# A nanobody against the sulfur carrier protein ThiS

The target is ThiS from Nitrospiraceae: MHGRNTLAIAFLSIRMKIVVNGEHREAEEPLTVAQLLETLHLRSEQVAVEINLKILDRGEFLNWNLQDGDKVEILSFIGGGSPT

The starting nanobody is: EVQLVESGGGLVKPGGSLRLSCAASGRTSDTYVMAWFRQAPGKEREFVSAIFSGGDIFYADSVKGRFTISRDNAKNSLYLQMNSLRAEDTAVYYCAAVRGTGSLWSKEDSMYWGQGTLVTVSS

Structure prediction before any mutation:
Amino acid sequence: MHGRNTLAIAFLSIRMKIVVNGEHREAEEPLTVAQLLETLHLRSEQVAVEINLKILDRGEFLNWNLQDGDKVEILSFIGGGSPT
Amino acid sequence: EVQLVESGGGLVKPGGSLRLSCAASGRTSDTYVMAWFRQAPGKEREFVSAIFSGGDIFYADSVKGRFTISRDNAKNSLYLQMNSLRAEDTAVYYCAAVRGTGSLWSKEDSMYWGQGTLVTVSS
């Protein structure tokens, strides 16, 4: 059991406060948009994201680092079922 | 609290046009992401179009080029101009405003919804 976390390197975590769809959230930096969506159980292909009144292109989700004070708006396009 | 009331639905022939309206009331000074969804009989509710706080607009592929979303902030109103209507556009159309309460993994928990307006496209 002791070897389960054999590479536990402690880093100083910087907590940030963001607003997602009007709700305050705390998160550890660094946090990308893609990681936020994963935490919310949302798939990148199924959402649009606006940060501080600016739409973030989906291609940027993996590399966009959220910052303390960011205001994020997320809309899921899921209406149920796959169109076929 | 925001209240949404849709209007403008009706019966129209294929190829026709309708304009839907959604009047928002309550706390209306804030800019919200606003959207149209629709639900056809026996199907799940599906995304149609949205306009974000910054003014950017999104459409479902099935309606691109035929539907136009717009917003009049002075009237707290959202519109959907529907042209070249097809039978598959038959549905109850819902106005929605994104709310930051509840779970984002459930779209019903994340939005204010109107009661809907029926659009029937039939010969």

The site on ThiS combines hydrophobic side chains (Leu40, Ala48, Ile55, Leu75, Phe77) with polar ones (Asn21, Glu23, Glu50, Glu73). The binder meets it mainly through two loops, with CDR2 near target Glu50 and Ile55, and CDR3 near target Asn21 and Leu40. Numbering is sequential along each chain.

All structures and effects on binding are computed, not measured. Each mutant is built on and compared with the working design, the best so far.

## Gly100Lys and Thr101Glu

Lysine in place of Gly100 and glutamate in place of Thr101 alter two CDR3 residues that graze target Glu23. Predicted affinity decreases sharply, and no reliable pose emerges to show which mutation is responsible.

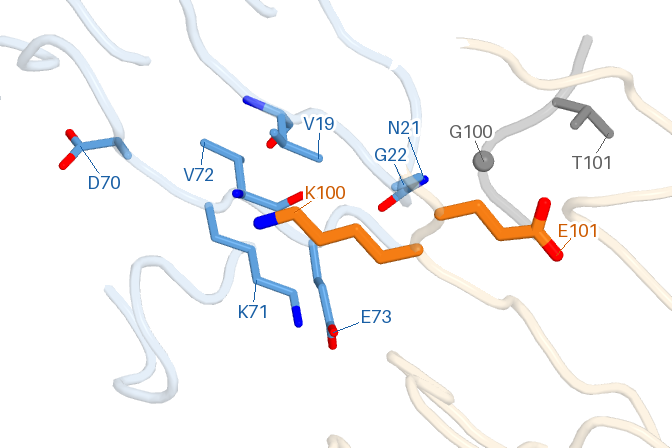
Gly100Lys and Thr101Glu overlaid on the earlier pose near target Asn21 and Glu73, with old side chains gray, new ones orange and target residues blue. Only one of the repeated predictions is pictured each time, with dashes for its possible hydrogen bonds; the text follows the consensus of the predictions, so the two can differ.

## Ser53Gln and Trp105Tyr

This mutant has glutamine in place of Ser53, which hydrogen-bonds to target Glu73, and tyrosine in place of Trp105, which rests on target Leu40. The result is a large decrease in predicted affinity, with a complex too uncertain to interpret.

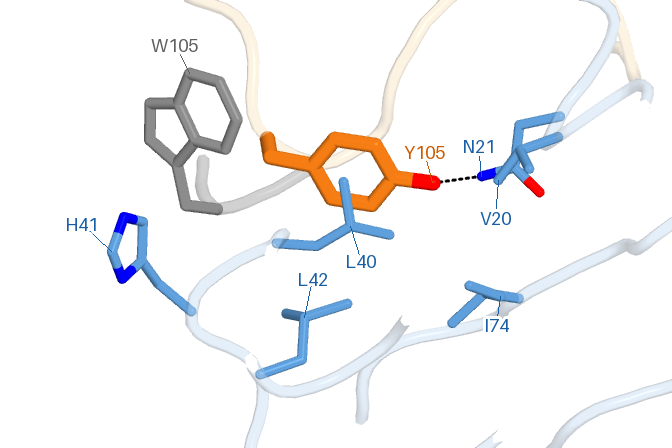
Trp105Tyr with target Leu40, His41 and Leu42.

## Gly54Ala and Val98Ile

Alanine in place of Gly54 accompanies isoleucine in place of Val98. The glycine backbone hydrogen-bonds to target Glu50, and the valine touches target Asn21. Predicted affinity falls steeply, and the binder cannot be placed with confidence. Each mutation adds just one carbon, so at least one position may be tightly constrained.

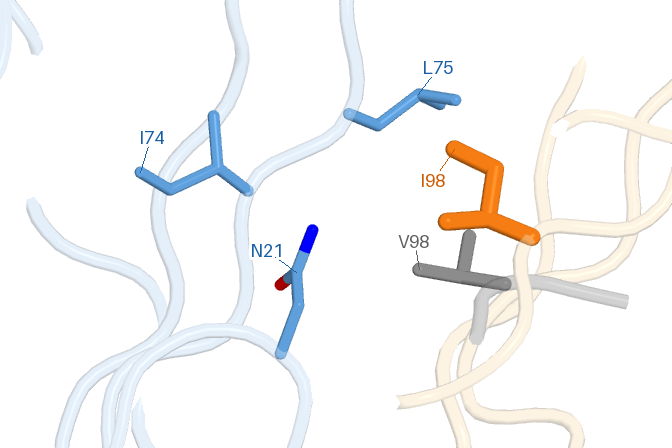
Val98Ile with target Asn21, Ile74 and Leu75.

## Gly54Asn and Phe58Trp

Asparagine in place of Gly54 alters the same partner of target Glu50, while tryptophan in place of Phe58 enlarges a ring lying against target Ala48, Ile55 and Phe77. Predicted affinity decreases. Without a dependable pose, the cause stays open.

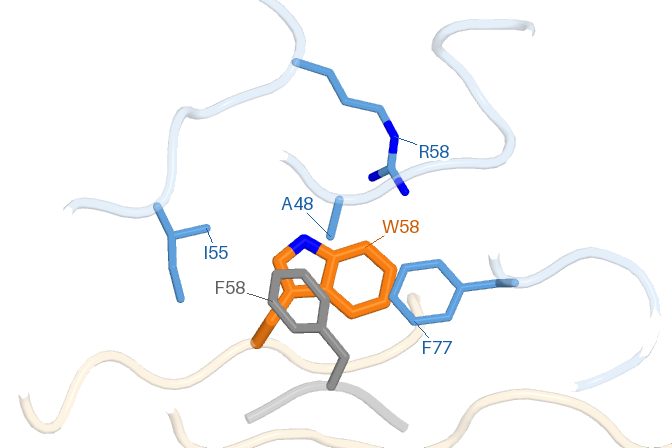
Phe58Trp with target Ala48, Ile55 and Phe77.

## Ser53Arg and Asp56Phe

Here arginine stands in place of Ser53, the hydrogen-bond partner of target Glu73, and phenylalanine in place of Asp56, which contacts target Ile55. A decrease in predicted affinity follows. Arg53 lies against target Leu53, and Phe56 keeps the Ile55 contact. Arginine shows no salt bridge to the nearby glutamates, so it may sacrifice serine's bond for little return.

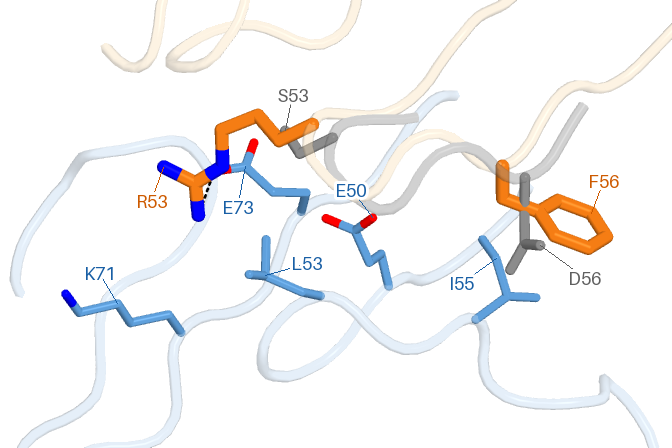
Ser53Arg and Asp56Phe with target Leu53, Ile55 and Glu73.

## Phe52Leu and Leu104Met

Leucine in place of Phe52 comes with methionine in place of Leu104. The phenylalanine spans target Ala48, Glu50, Ile55, Glu73 and Leu75, whereas Leu104 only skims the area around target Leu42. Predicted affinity drops markedly. The pose is unresolved, but losing so well connected a ring is a plausible cause.

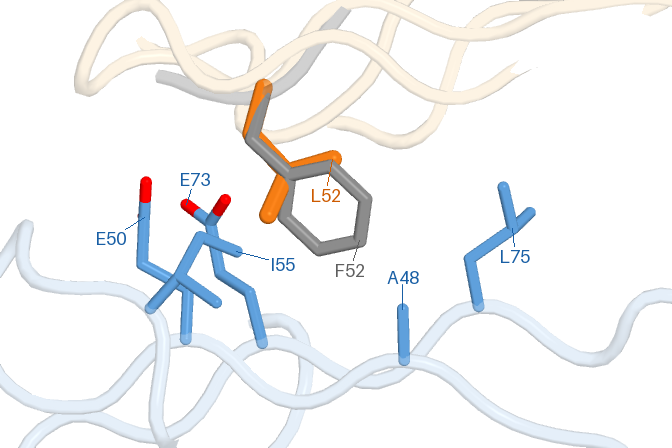
Phe52Leu overlaid on the earlier pose, with target Ala48, Ile55 and Leu75.

## Asp56Trp and Phe58Met

Tryptophan in place of Asp56 and methionine in place of Phe58 change two residues that touch target Ile55. Predicted affinity is essentially unchanged, and the starting sequence remains the working design. Trp56 still meets Ile55, while Met58 contacts target Ala48, Phe77 and Pro83. This patch seems to accept more than one hydrophobic arrangement.

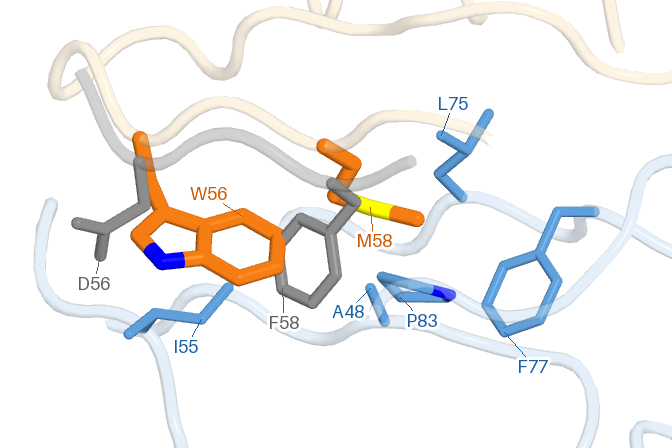
Asp56Trp and Phe58Met with target Ile55, Phe77 and Pro83.

## Gly102Tyr and Leu104Gly

CDR3 receives tyrosine in place of Gly102, whose backbone hydrogen-bonds to target Glu23, and glycine in place of Leu104, which brushes target Asn21, Leu40, Leu42 and Ile74. Predicted affinity increases, and this mutant becomes the working design.

The pose shifts. Tyr102 settles against target Leu42, Ile74, Leu75 and Ser76 and hydrogen-bonds to the Ser76 backbone, while Gly104 just reaches target His41. Binder Gly100 and Thr101 gain hydrogen bonds to target Asn21 and Glu23, respectively, and binder Trp105 leaves target Leu40. Tyrosine probably suits this hydrophobic patch with its accessible backbone, and glycine may make room, although their contributions cannot be separated.

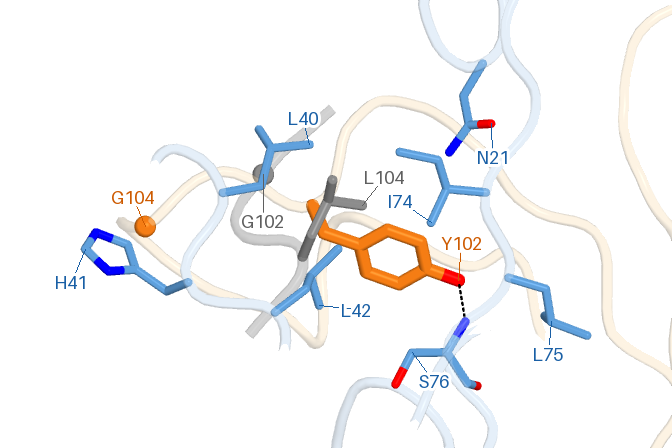
Gly102Tyr and Leu104Gly near target Leu42, Ile74 and Ser76, with the old binder overlaid on the new pose.

## Tyr32Asn and Thr101His

Asparagine goes in place of CDR1 Tyr32, which contacts target Asn21 and Gly22, and histidine in place of Thr101, which touches target Val20 and bonds to Glu23. Predicted affinity holds about level, and neither mutation is kept. Asn32 hydrogen-bonds to target Glu73, binder Ser53 switches from Glu73 to target Glu50, and His101 scarcely reaches Glu23. Gains and losses may cancel.

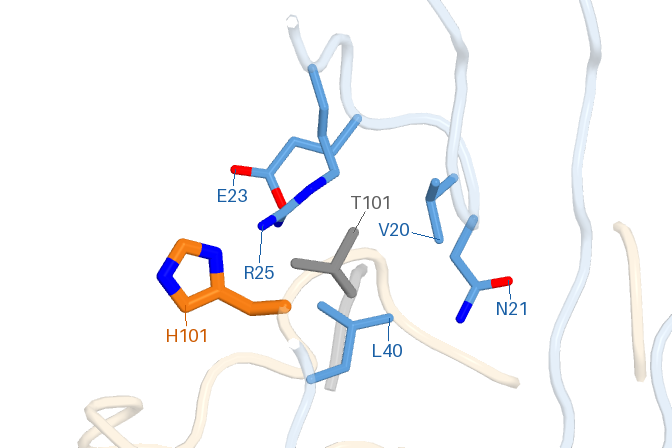
Thr101His with target Val20 and Glu23.

## Gly54Asn and Lys107Asn

Asparagine appears in place of both Gly54, bonded through its backbone to target Glu50, and CDR3 Lys107, which rests on target Gly80. Predicted affinity decreases greatly, leaving no trustworthy pose. Every mutant lacking Gly54 fares worse, hinting that the loop needs glycine's small size or flexibility.

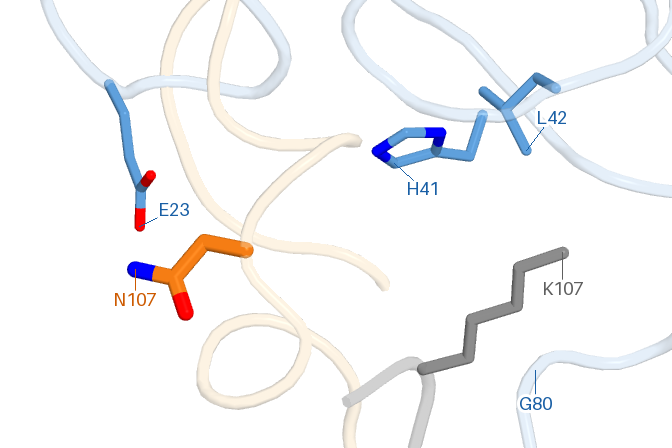
Lys107Asn overlaid on the earlier pose, with target Leu42 and Gly80.

## Phe52Leu and Val98Trp

Leucine in place of Phe52, the ring reaching from target Ile55 to Leu75, is paired with tryptophan in place of Val98, beside target Asn21. The loss of predicted affinity is large and the pose uncertain. Reduced packing at 52 or crowding at 98 could account for it.

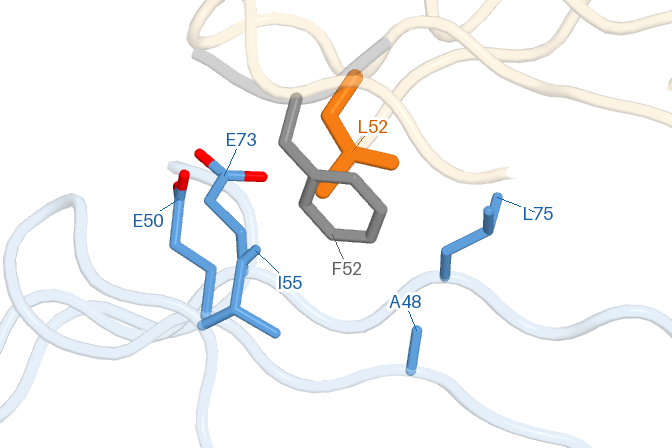
Phe52Leu with target Ala48, Ile55 and Leu75.

## Asp56Phe and Lys107Asn

Phenylalanine in place of Asp56 is combined with asparagine in place of Lys107, the neighbor of target Gly80. Asp56 now touches target Ile55 and hydrogen-bonds to its backbone, close to the like charge of target Glu50. Predicted affinity rises, and both mutations are carried forward.

Phe56 covers target Lys54 and Ile55, Asn107 has no persistent contact, and binder Thr101 gains a backbone hydrogen bond to target Glu23. Trading charge repulsion for nonpolar packing is a likely benefit, though neither mutation is tested alone.

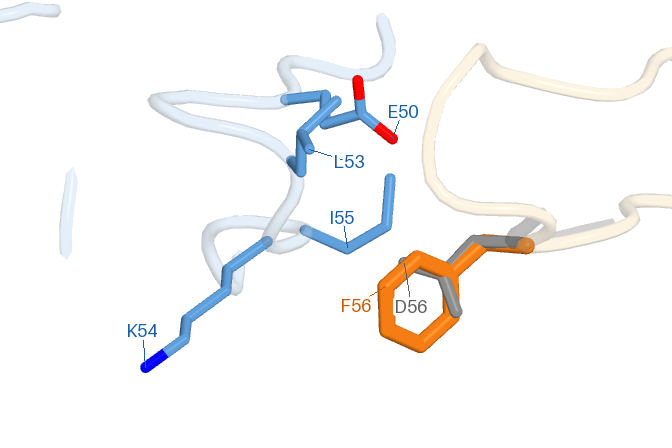
Asp56Phe with target Glu50, Lys54 and Ile55.

## Gly100Lys

The sole mutation is lysine in place of Gly100, which shares a backbone-to-backbone hydrogen bond with target Asn21. Predicted affinity decreases sharply. No reliable complex results, but such a close approach of two backbones may leave no room for a long side chain.

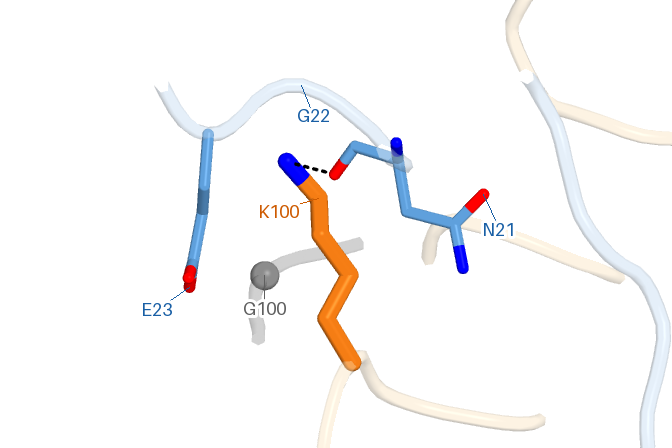
Gly100Lys with target Asn21, Gly22 and Glu23.

## Ser53Ile

Isoleucine in place of Ser53 changes a residue with backbone and side-chain hydrogen bonds to target Glu73. Predicted affinity increases greatly, and the working design takes up the mutation.

Ile53 nestles against target Leu53 and Glu73 and makes a backbone hydrogen bond to target Glu50, while binder Thr101 loses its bonds to target Glu23. Compact nonpolar packing apparently outweighs hydrogen bonds for which water can compete. Arginine also reaches Leu53 in an earlier mutant, but its charge and flexibility may make that contact costlier.

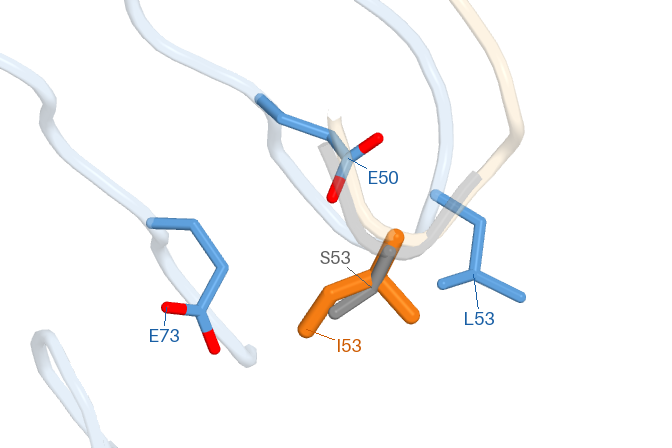
Ser53Ile with target Glu50, Leu53 and Glu73.

## Gly55Ile

Isoleucine in place of Gly55 adds a side chain where CDR2 only grazes target Glu50. A steep decrease in predicted affinity results, with no dependable pose. The contacts offer no explanation, though the turn may need a conformation that isoleucine resists.

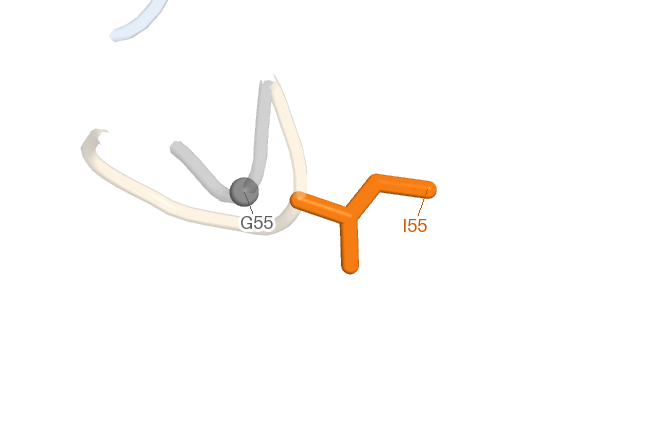
Gly55Ile overlaid on the earlier pose, with no target residue near enough to draw.

## Phe56Val and Phe58Leu

Valine in place of Phe56 and leucine in place of Phe58 replace two rings touching target Ile55. Predicted affinity falls substantially. Val56 contacts target Glu50, Leu53 and Ile55, but Leu58 hardly reaches target Ala48 and Phe77, and binder Thr101 loses target Leu40. Shrinking both side chains probably leaves the patch poorly covered.

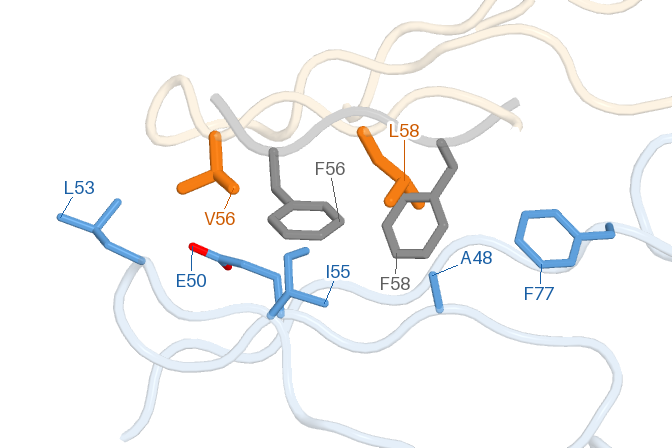
Phe56Val and Phe58Leu with target Ala48, Ile55 and Phe77.

## Phe58Val and Arg99Tyr

This mutant has valine in place of Phe58, which contacts target Ala48, Ile55 and Phe77, and tyrosine in place of CDR3 Arg99, which brushes target Asn21 and Glu23. Predicted affinity hardly moves, and the working design stands. Val58 retains only Phe77, and Tyr99 grazes Asn21. A new hydrogen bond from binder Asn107 to target Ser76 may offset packing lost here and elsewhere.

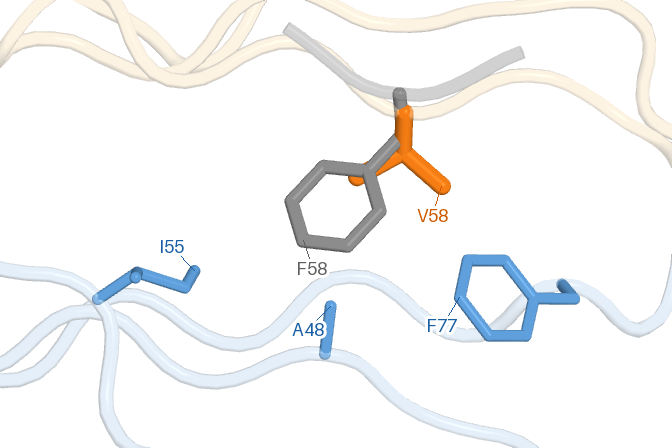
Phe58Val with target Ala48, Ile55 and Phe77.

## What ThiS wants from a binder

The best design carries Ile53, Phe56, Tyr102, Gly104 and Asn107, and its predicted affinity is far above that of the start: EVQLVESGGGLVKPGGSLRLSCAASGRTSDTYVMAWFRQAPGKEREFVSAIFIGGFIFYADSVKGRFTISRDNAKNSLYLQMNSLRAEDTAVYYCAAVRGTYSGWSNEDSMYWGQGTLVTVSS

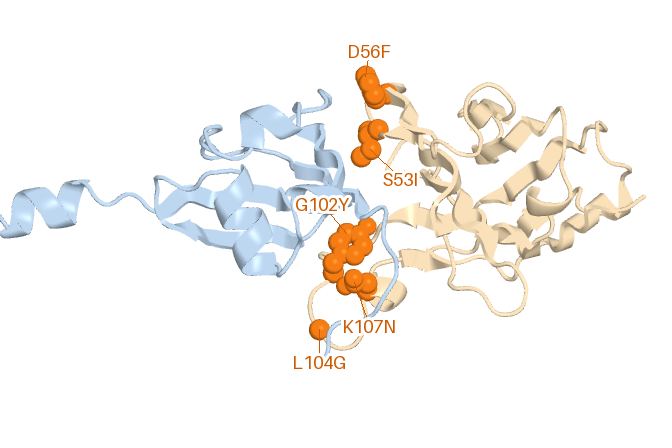
The final complex, with ThiS pale blue, the binder pale orange and side chains that differ from the start as orange spheres.

The predictions favor a hydrophobic CDR2, despite the nearby glutamates. In the confidently modelled final complex, Phe52 makes broad contact, Ile53 meets target Leu53, and Phe56 and Phe58 share target Ile55. Ile53 is the one gain traced to a single mutation. Position 58 can be smaller in mutants with an aromatic residue at 56. Binder Val33 and Phe47 extend the nonpolar surface over target Leu75.

In CDR3, the predictions favor Tyr102, paired with Gly104, to cover target Leu42 and Leu75 and hydrogen-bond to the backbone of target Ile74 and Ser76. They argue against bulky replacements for Gly55 or Gly100 and against shrinking 56 and 58 together. Less directly, from paired mutations, they also favor keeping Phe52, Gly54 and Val98 and avoiding long polar side chains at 53.